Designing an antibody against a Pseudomonas phosphopantetheine-binding protein

The starting design is an antibody Fv whose heavy chain sits on loops of the target, a Pseudomonas phosphopantetheine-binding protein, while its light chain lies mainly against helices. All structures and binding outcomes here come from a model, and none has been measured.

Target: MSLESDIQELFIAKLGSAITSKTALTDRLTDIVSLTEIIKSIENKFDVVLSDDMVAQAKTVGSLVTMVEIERDSLGRSGPRQMDY

Starting design: VH: DVQLQESGPSLVKPSQTLSLTCSVTGDSITNQEWSWIRKFPGNRLEYMGYVSYSGSTLYNPSLKSRISITRDTSKNQYYLDLNSVTTEDTATYYCANIDLDYWGQGTLVTVSA VL: DIVLTQSPATLSVTPGNSVSLSCRASQSIIYFLHWYQQKSHESPRLLIKYGSVRASGIPSRFRGRGRGTRFRLSINSVETEDFGMYFCQQDYGWVSTFGGGTKLEIK

Structure prediction before any mutation:
């Protein structure tokens, strides 16, 4: 399951509509509570922090997916040989 | 998949309005947000503005009094109008989505007396 | 306005060698910087998004890095189809801006 599909599923679960990487965030979400909840779900699921400034600049679902990918990599979670507990 | 194509005049006289059309195929224009960009002689690129999902617009402040971006969802097209052009508006004009990963082929518009 | 300064203006390289292109922002843009290639008579082509993520279909010889104000695009083992213009673009500020470009030409 790709990072993109996982994030799309979080949006679908909250919004109940078709979601693609090109789905706009700028004014498709009319409920700030819903966006905040989706962002919190992403942060919890992928163990990342998305600053308010970064979220404000995300224009599409695909933008957000890419930002999550970068933030996960900067935390070292994509290392070549990571041993689980 | 998504394809964009610019159309409109290749020659416009100073003081007139430059009007261009971007025709979008492969997706509804209401599913994304759409931009206009231009490239001047000498390879300088300028972001002109976009029309949002809801139809709201954002314009480059350097063009704010002269630029209008509109759309017609029934034709799956969006438009650029640039008023009061001068020879300094001679450029290749591109339509693109807001992520700038789908671009039209570009159309050269020359502003000349 | 956020100014992007690209260097060098022109870069001559023999196919098979590697190059690195620079883009510097006048203020921090986090990683909201993207790289484009434009060949003669073609539209710009997105190569790298958000400083480091290759766009769909972009060969692995293209790599981006950077955060804050300093960004680089590397092309390992340049191929003949790679010659052309390269632009960086930021979409952090009020309005998006582009760098002045680097011309990659055959040596």
């Amino acid at each position: 399951m790709s990072l993109e599909s996982d994030i799309q599923e979080l949006f679908i679960a909250k919004l109940g509509s078709a979601i693609t990487s090109k789905t706009a965030l700028t004014d498709r979400l009319t409920d700030i509570v819903s966006l905040t909840e989706i962002i919190k779900s992403i942060e919890n699921k992928f163990d990342v922090v998305l600053s308010d400034d970064m979220v404000a600049q995300a224009k599409t679902v695909g933008s957000l997916v890419t930002m999550v990918e970068i933030e996960r990599d900067s935390l070292g979670r994509s290392g070549p040989r990571q041993m689980d507990y | 998949d998504v394809q964009l194509q610019e159309s409109g005049p290749s020659l416009v006289k100073p003081s007139q309005t430059l009007s261009l059309t971007c025709s979008v195929t492969g997706d509804s224009i209401t599913n994304q947000e759409w931009s206009w960009i231009r490239k001047f002689p000498g390879n300088r690129l300028e972001y002109m503005g976009y029309v949002s999902y809801s139809g709201s617009t954002l314009y480059n402040p350097s063009l704010k009094s002269r630029i209008s971006i509109t759309r017609d969802t029934s034709k799956n097209q969006y438009y650029l109008d640039l008023n009061s052009v001068t020879t300094e508006d001679t450029a290749t004009y591109y339509c693109a989505n807001i992520d700038l990963d789908y671009w039209g082929q570009g159309t050269l518009v020359t502003v000349s007396a | 306005d956020i100014v992007l300064t690209q260097s060098p203006a022109t870069l001559s390289v023999t196919p098979g060698n590697s190059v690195s292109l620079s883009c510097r922002a006048s203020q921090s843009i986090i990683y909201f910087l993207h790289w484009y290639q434009q060949k003669s008579h073609e539209s710009p082509r997105l190569l790298i998004k958000y400083g480091s993520v290759r766009a769909s279909g972009i060969p692995s010889r293209f790599r981006g890095r950077g955060r804050g104000t300093r960004f680089r695009l590397s092309i390992n083992s340049v191929e003949t189809e790679d010659f052309g213009m390269y632009f960086c673009q930021q979409d952090y500020g009020w309005v998006s801006t582009f760098g002045g470009g680097t011309k990659l030409e055959i040596k």

Residues are numbered sequentially along each chain, and antibody residues are marked heavy or light. Heavy Asp99 and Asp101 form salt bridges with target Lys22, and heavy CDR-H1 and CDR-H2 reach target Ala24, Thr26, Asp27 and Arg28. Light Tyr31, Phe32 and Tyr50 cover a patch that includes target Met54, Met67 and Ile70. Each mutant is made from, and compared with, the best design so far.

1. What do heavy Tyr53→Thr, heavy Tyr102→Gln and light Tyr92→Thr do? Computed binding is about unchanged, so the starting design stays. Heavy Thr53 trades packing on target Asp27 and Arg28 for a hydrogen bond to Asp27, and heavy Gln102 lets go of target Lys22. Light Thr92 loses target Asp53 but makes a backbone hydrogen bond to target Gln57. The new bonds may offset the losses.

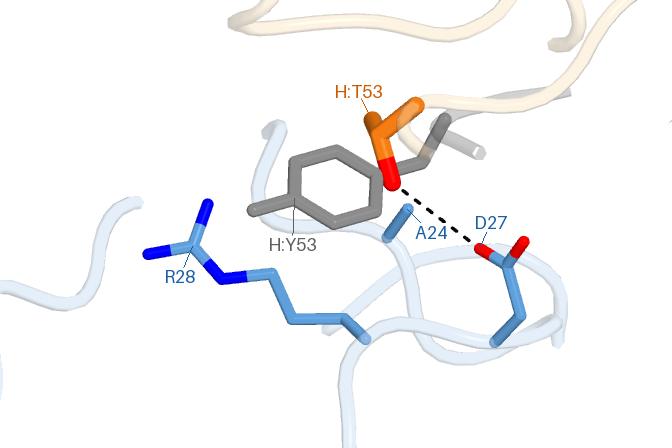
Heavy Tyr53→Thr near target Ala24, Asp27 and Arg28, with the old side chain gray, the new one orange and target residues blue. Each close-up shows one of several predicted models, with close polar atoms joined by dashes; the description keeps to bonds found in a majority of the models.

2. How does heavy Ile98→Met with light Tyr31→His fare? It underperforms in silico and is dropped. Heavy Met98 still rests on target Lys59. Light His31 keeps target Ile70 but loses the tyrosine's contact with target Met54 and hydrogen bond to target Glu71, perhaps because it is shorter.

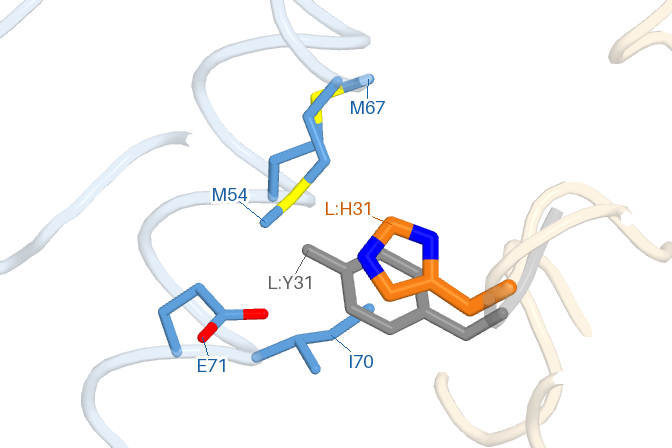
Light Tyr31→His beside target Met54, Met67, Ile70 and Glu71.

3. What about heavy Glu33→Tyr and light Tyr31→Lys? Computed binding goes down sharply, and the model cannot place the antibody reliably. Heavy Glu33 had hydrogen-bonded to target Thr26, and light Tyr31 had covered nonpolar helix surface. A bulky ring at the former or a charge at the latter could be responsible.

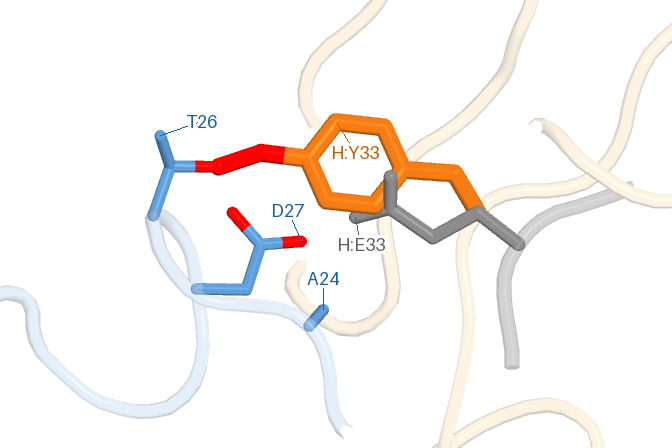
Heavy Glu33→Tyr with target Ala24, Thr26 and Asp27.

4. Do heavy Thr30→Asn and light Phe32→Leu change anything? The pair is computed to be roughly neutral and is not kept. Heavy Asn30, at a previously unengaged position, grazes target Arg28. Light Leu32 holds target Gln57 but loses Met54 and Met67, which a new salt bridge from light Asp91 to target Lys59 may offset.

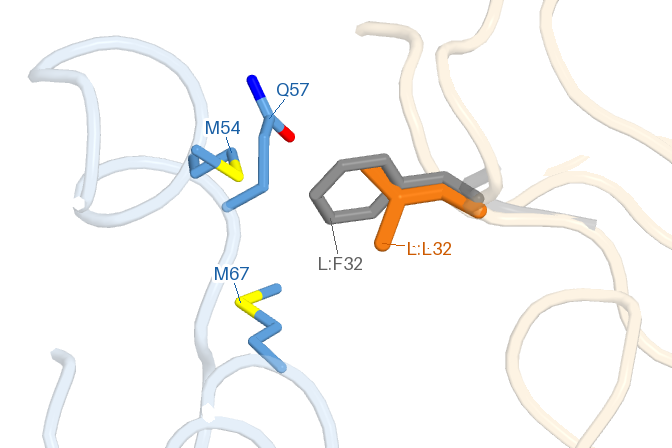
Light Phe32→Leu next to target Met54, Gln57 and Met67.

5. What follows from heavy Tyr53→Gln, heavy Tyr102→Asp and light Tyr31→Asn? The set is predicted to diminish binding. Heavy Gln53 gives up target Arg28 but hydrogen-bonds to target Ala24 and Asp27. Heavy Asp102 does not engage target Lys22, despite their opposite charges. Light Asn31 only brushes target Ile70, so lost helix coverage is a plausible cost.

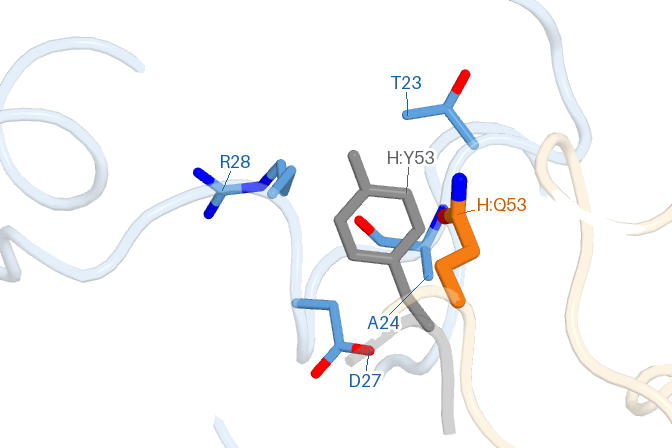
Heavy Tyr53→Gln among target Thr23, Ala24, Asp27 and Arg28.

6. How do heavy Asp99→Asn, heavy Tyr102→Trp and light Phe32→Leu perform? They are computed to be strongly unfavorable, leaving no dependable binding geometry. Light Leu32 was tolerated in mutant 4, so suspicion falls on the heavy mutations beside target Lys22. Heavy Asn99 lacks the charge needed for the old salt bridge.

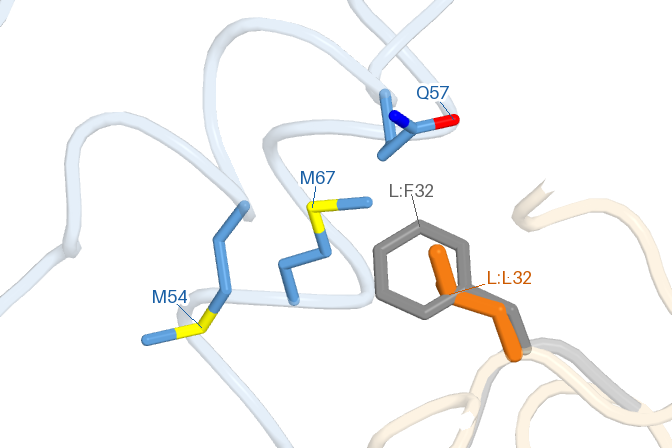
Light Phe32→Leu with target Met54, Gln57 and Met67.

7. What happens with heavy Tyr102→Lys, light Ile30→Tyr and light Tyr50→Phe? Computed binding goes far down, and the complex becomes uncertain. Light Ile30 had only skimmed target Asp53 and Met54, while light Tyr50 had hydrogen-bonded to target Ser63. Heavy Lys102 might repel target Lys22, where the tyrosine used to rest.

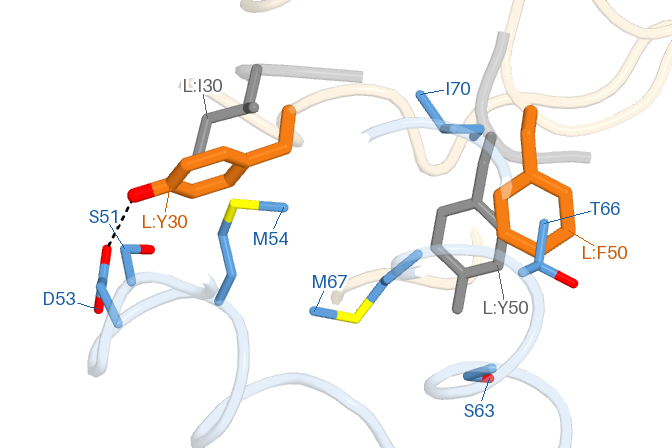
Light Tyr50→Phe and Ile30→Tyr with target Asp53, Met54, Ser63, Thr66, Met67 and Ile70.

8. Where do heavy Asp99→Glu and light Tyr50→Phe lead? This mutant outperforms the starting design in silico and becomes the best design so far. The longer heavy Glu99 keeps the salt bridge to target Lys22 and adds hydrogen bonds to target Thr60 and Ser63. Light Phe50 loses its own bond to Ser63 but still lies on target Ser63, Thr66 and Ile70, so the hydroxyl appears dispensable here.

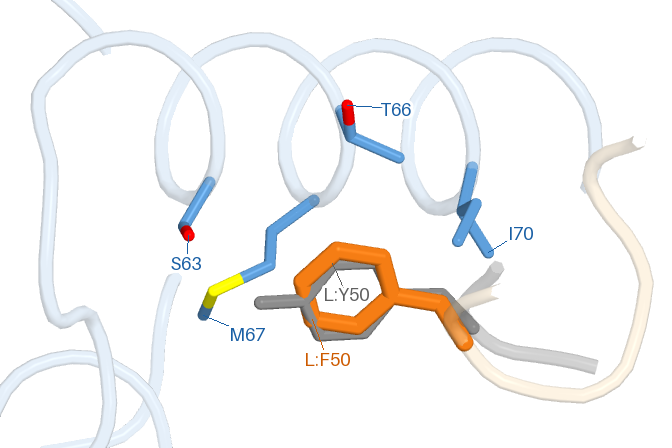
Light Tyr50→Phe against target Ser63, Thr66, Met67 and Ile70.

9. What is the effect of heavy Glu33→Asp with heavy Tyr102→Trp? The pair is predicted to boost binding and is carried forward. The shorter heavy Asp33 retains the hydrogen bond to target Thr26 and no longer sits close to target Asp27, probably easing repulsion. Heavy Trp102 rests on target Lys22, making it a less likely culprit in mutant 6. Heavy Asn31, Tyr53 and Ser56 also gain hydrogen bonds to the target loop.

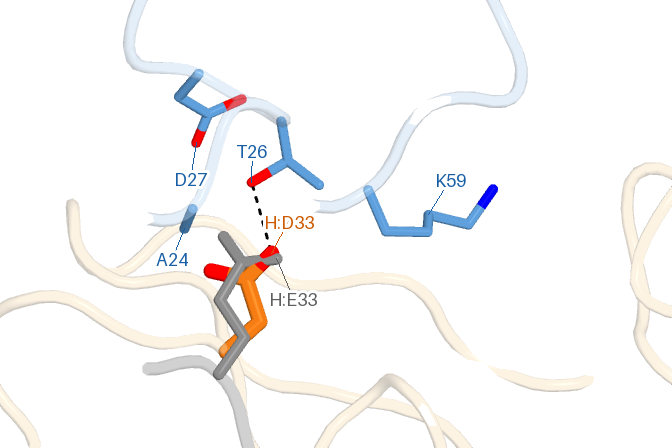
Heavy Glu33→Asp near target Ala24, Thr26, Asp27 and Lys59.

10. How do heavy Asn31→Tyr and heavy Tyr53→Asp compare? Computed binding holds about level, and neither is kept. Heavy Asp53 loses the ring's packing on target Ala24, Asp27 and Arg28, making just a backbone hydrogen bond to Asp27. Heavy Tyr31 preserves the backbone bond to Ala24 and takes over contact with Arg28, possibly compensating.

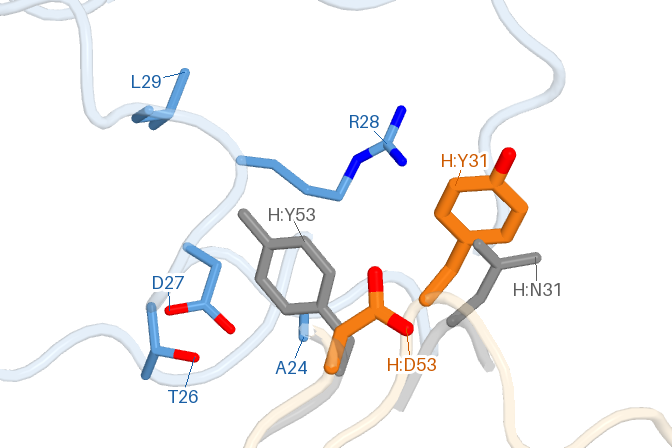
Heavy Tyr53→Asp and Asn31→Tyr with target Ala24, Thr26, Asp27 and Arg28.

11. Do heavy Gln32→Met and light Gly93→Gln matter? They make little difference in silico and are set aside. Heavy Met32 leans on target Lys22 as the similarly sized glutamine did, and light position 93 has no lasting target contact with either residue.

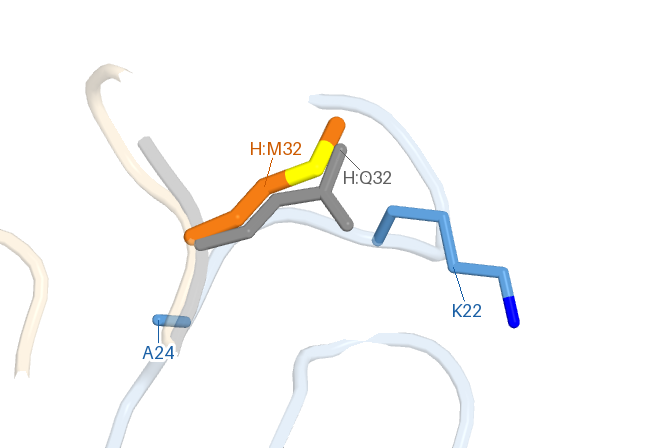
Heavy Gln32→Met beside target Lys22 and Ala24.

12. What comes of heavy Ser52→Lys, light Ile30→Tyr and light Tyr92→His? The combination is computed to be favorable and becomes the best design so far. Heavy Lys52 replaces a hydrogen bond to target Asp27 with a salt bridge. Light Tyr30, unlike the barely engaged isoleucine, packs against target Met54 and hydrogen-bonds to target Glu71. Light His92 preserves hydrogen bonds to target Asp53 and Gln57. Both the charge pairing and the added ring could contribute.

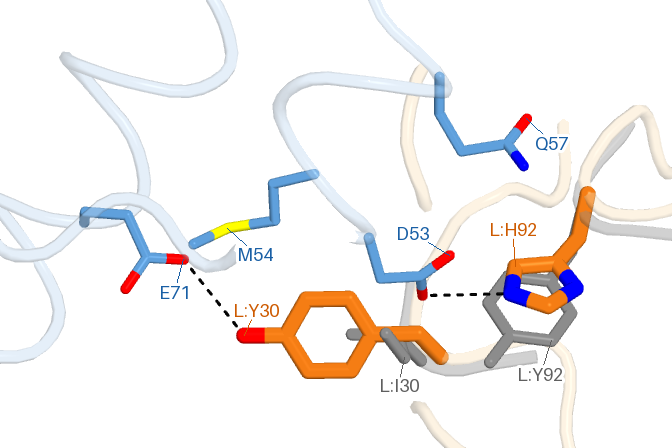
Light Tyr92→His and Ile30→Tyr with target Asp53, Met54, Gln57 and Glu71.

13. What about heavy Asp33→Thr and light Val53→Leu? Computed binding goes down steeply, with no trustworthy placement on the target. Heavy Thr33 may fail to reproduce the carboxylate's hydrogen bond to target Thr26, or light Leu53 may crowd target Thr66 and Ile70, where the valine sat.

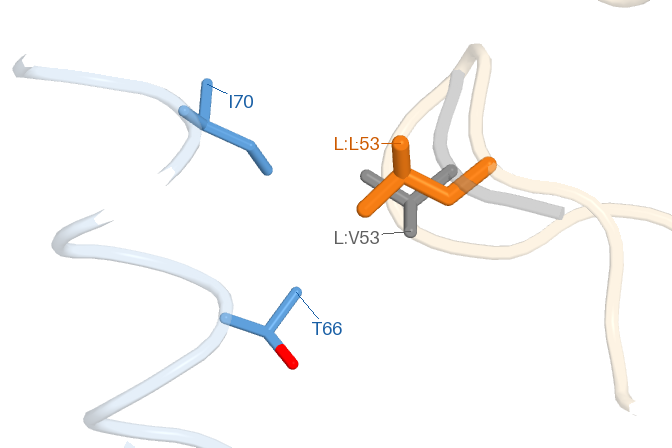
Light Val53→Leu next to target Thr66 and Ile70.

14. How do heavy Lys52→Ser and heavy Tyr53→Ser fare? The mutant underperforms in silico. Both serines hydrogen-bond to target Asp27, but the salt bridge is gone, as is the ring's contact with target Ala24 and Arg28. Heavy Asn31 also loses its backbone bond to Ala24. Extra hydrogen bonds apparently do not repay these losses.

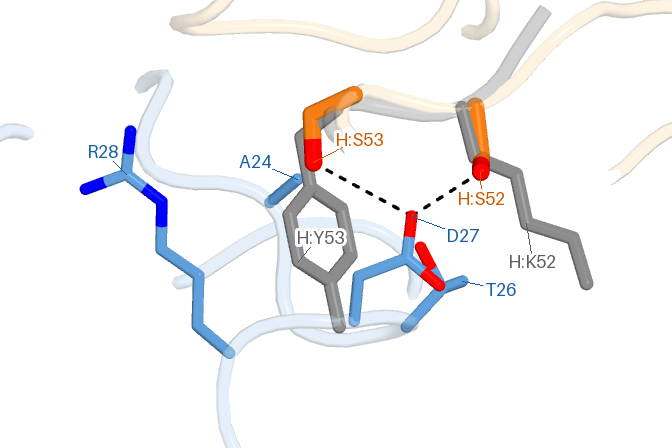
Heavy Tyr53→Ser and Lys52→Ser near target Ala24, Thr26, Asp27 and Arg28.

15. What do heavy Asn31→Trp and heavy Gln32→Asp do? They are predicted to diminish binding greatly. Heavy Trp31 reaches target Arg28 but loses the backbone bond to target Ala24, and heavy Asp32 hardly meets target Lys22. Heavy Asp33 and Lys52 lose their bonds to target Thr26 and Asp27, suggesting that the heavy chain's grip has shifted.

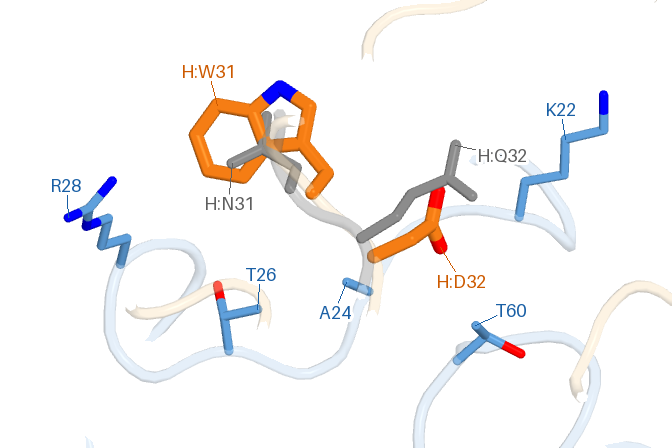
Heavy Asn31→Trp and Gln32→Asp, with the old binder laid onto the new pose, near target Lys22, Ala24, Thr26 and Arg28.

16. What results from heavy Asn31→Ser with light Tyr30→Trp? The pair is computed to be highly unfavorable. Heavy Ser31 keeps the backbone bond to target Ala24. Light Trp30 still covers target Met54 but loses the hydrogen bond to target Glu71, and light Tyr31 slips off target Met67. These light-chain losses are the likelier cause.

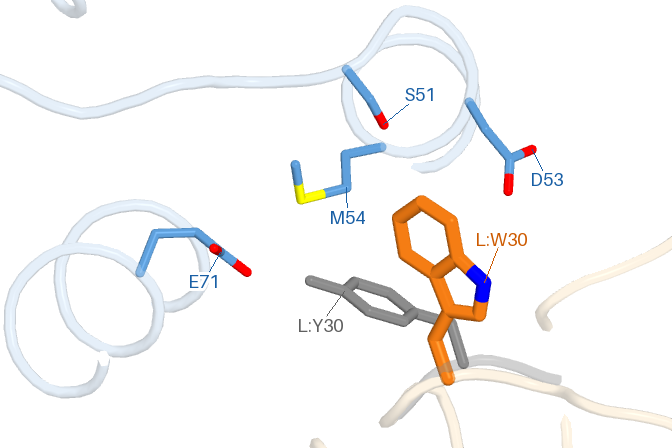
Light Tyr30→Trp with target Asp53, Met54 and Glu71.

17. How do heavy Tyr53→His and light Tyr31→Leu perform? The mutant underperforms badly in silico. Heavy His53 keeps target Ala24 and Arg28 and adds a hydrogen bond to the backbone of target Thr26. Light Leu31 retains target Ile70 but loses Met67 and the bond to Glu71, while light Phe32 loses target Met54. A salt bridge from light Arg67 to target Glu71 seemingly cannot compensate.

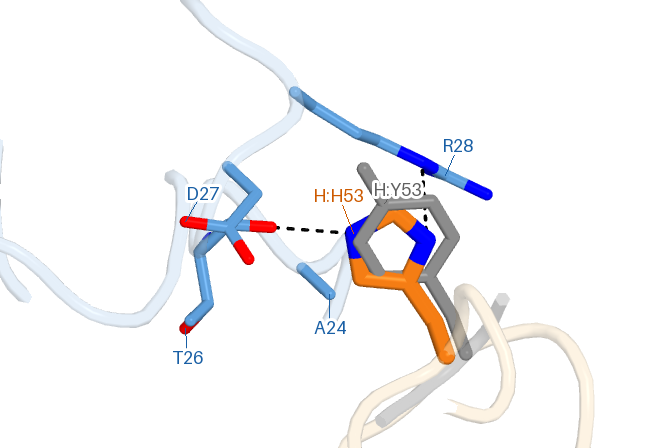
Heavy Tyr53→His among target Ala24, Thr26, Asp27 and Arg28.

The overall best is mutant 12, which far outperforms the starting design in silico and has a confidently modelled interface. It carries heavy Glu33→Asp, Ser52→Lys, Asp99→Glu and Tyr102→Trp, plus light Ile30→Tyr, Tyr50→Phe and Tyr92→His.

Final design: VH: DVQLQESGPSLVKPSQTLSLTCSVTGDSITNQDWSWIRKFPGNRLEYMGYVKYSGSTLYNPSLKSRISITRDTSKNQYYLDLNSVTTEDTATYYCANIELDWWGQGTLVTVSA VL: DIVLTQSPATLSVTPGNSVSLSCRASQSIYYFLHWYQQKSHESPRLLIKFGSVRASGIPSRFRGRGRGTRFRLSINSVETEDFGMYFCQQDHGWVSTFGGGTKLEIK

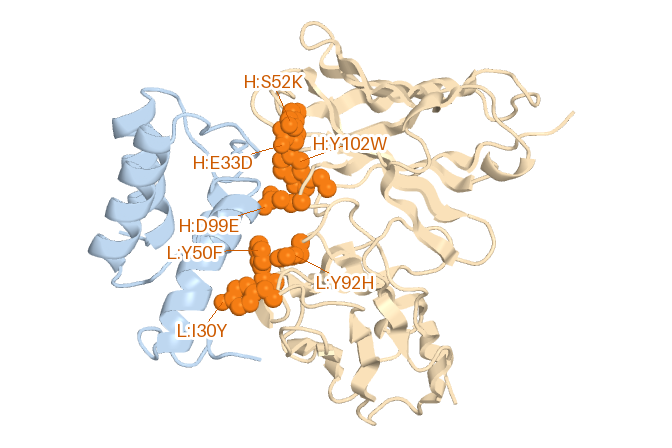
The final complex, with the target pale blue, the binder pale orange and side chains that differ from the start as orange spheres.

What does this target want from a binder? Mutations always came in groups, so individual preferences are inferred. On the target's loops, the predictions favor matched charges: heavy Glu99 and Asp101 at target Lys22, and heavy Lys52 at target Asp27. They also favor a short acid at heavy 33 for target Thr26, and uncharged side chains at heavy 32 and 102 to lie against target Lys22. Heavy 53 and light 92 seem more adaptable.

On the helices, the predictions favor aromatic rings at light 30, 31, 32 and 50 over target Met54, Met67 and Ile70, with tyrosines at light 30 and 31 to hydrogen-bond to target Glu71. Every mutant that replaced light Tyr31 lost predicted binding. Other changes to avoid, on less evidence, are removing the charge at heavy 99 or 33, placing lysine at heavy 102, and putting tryptophan at light 30.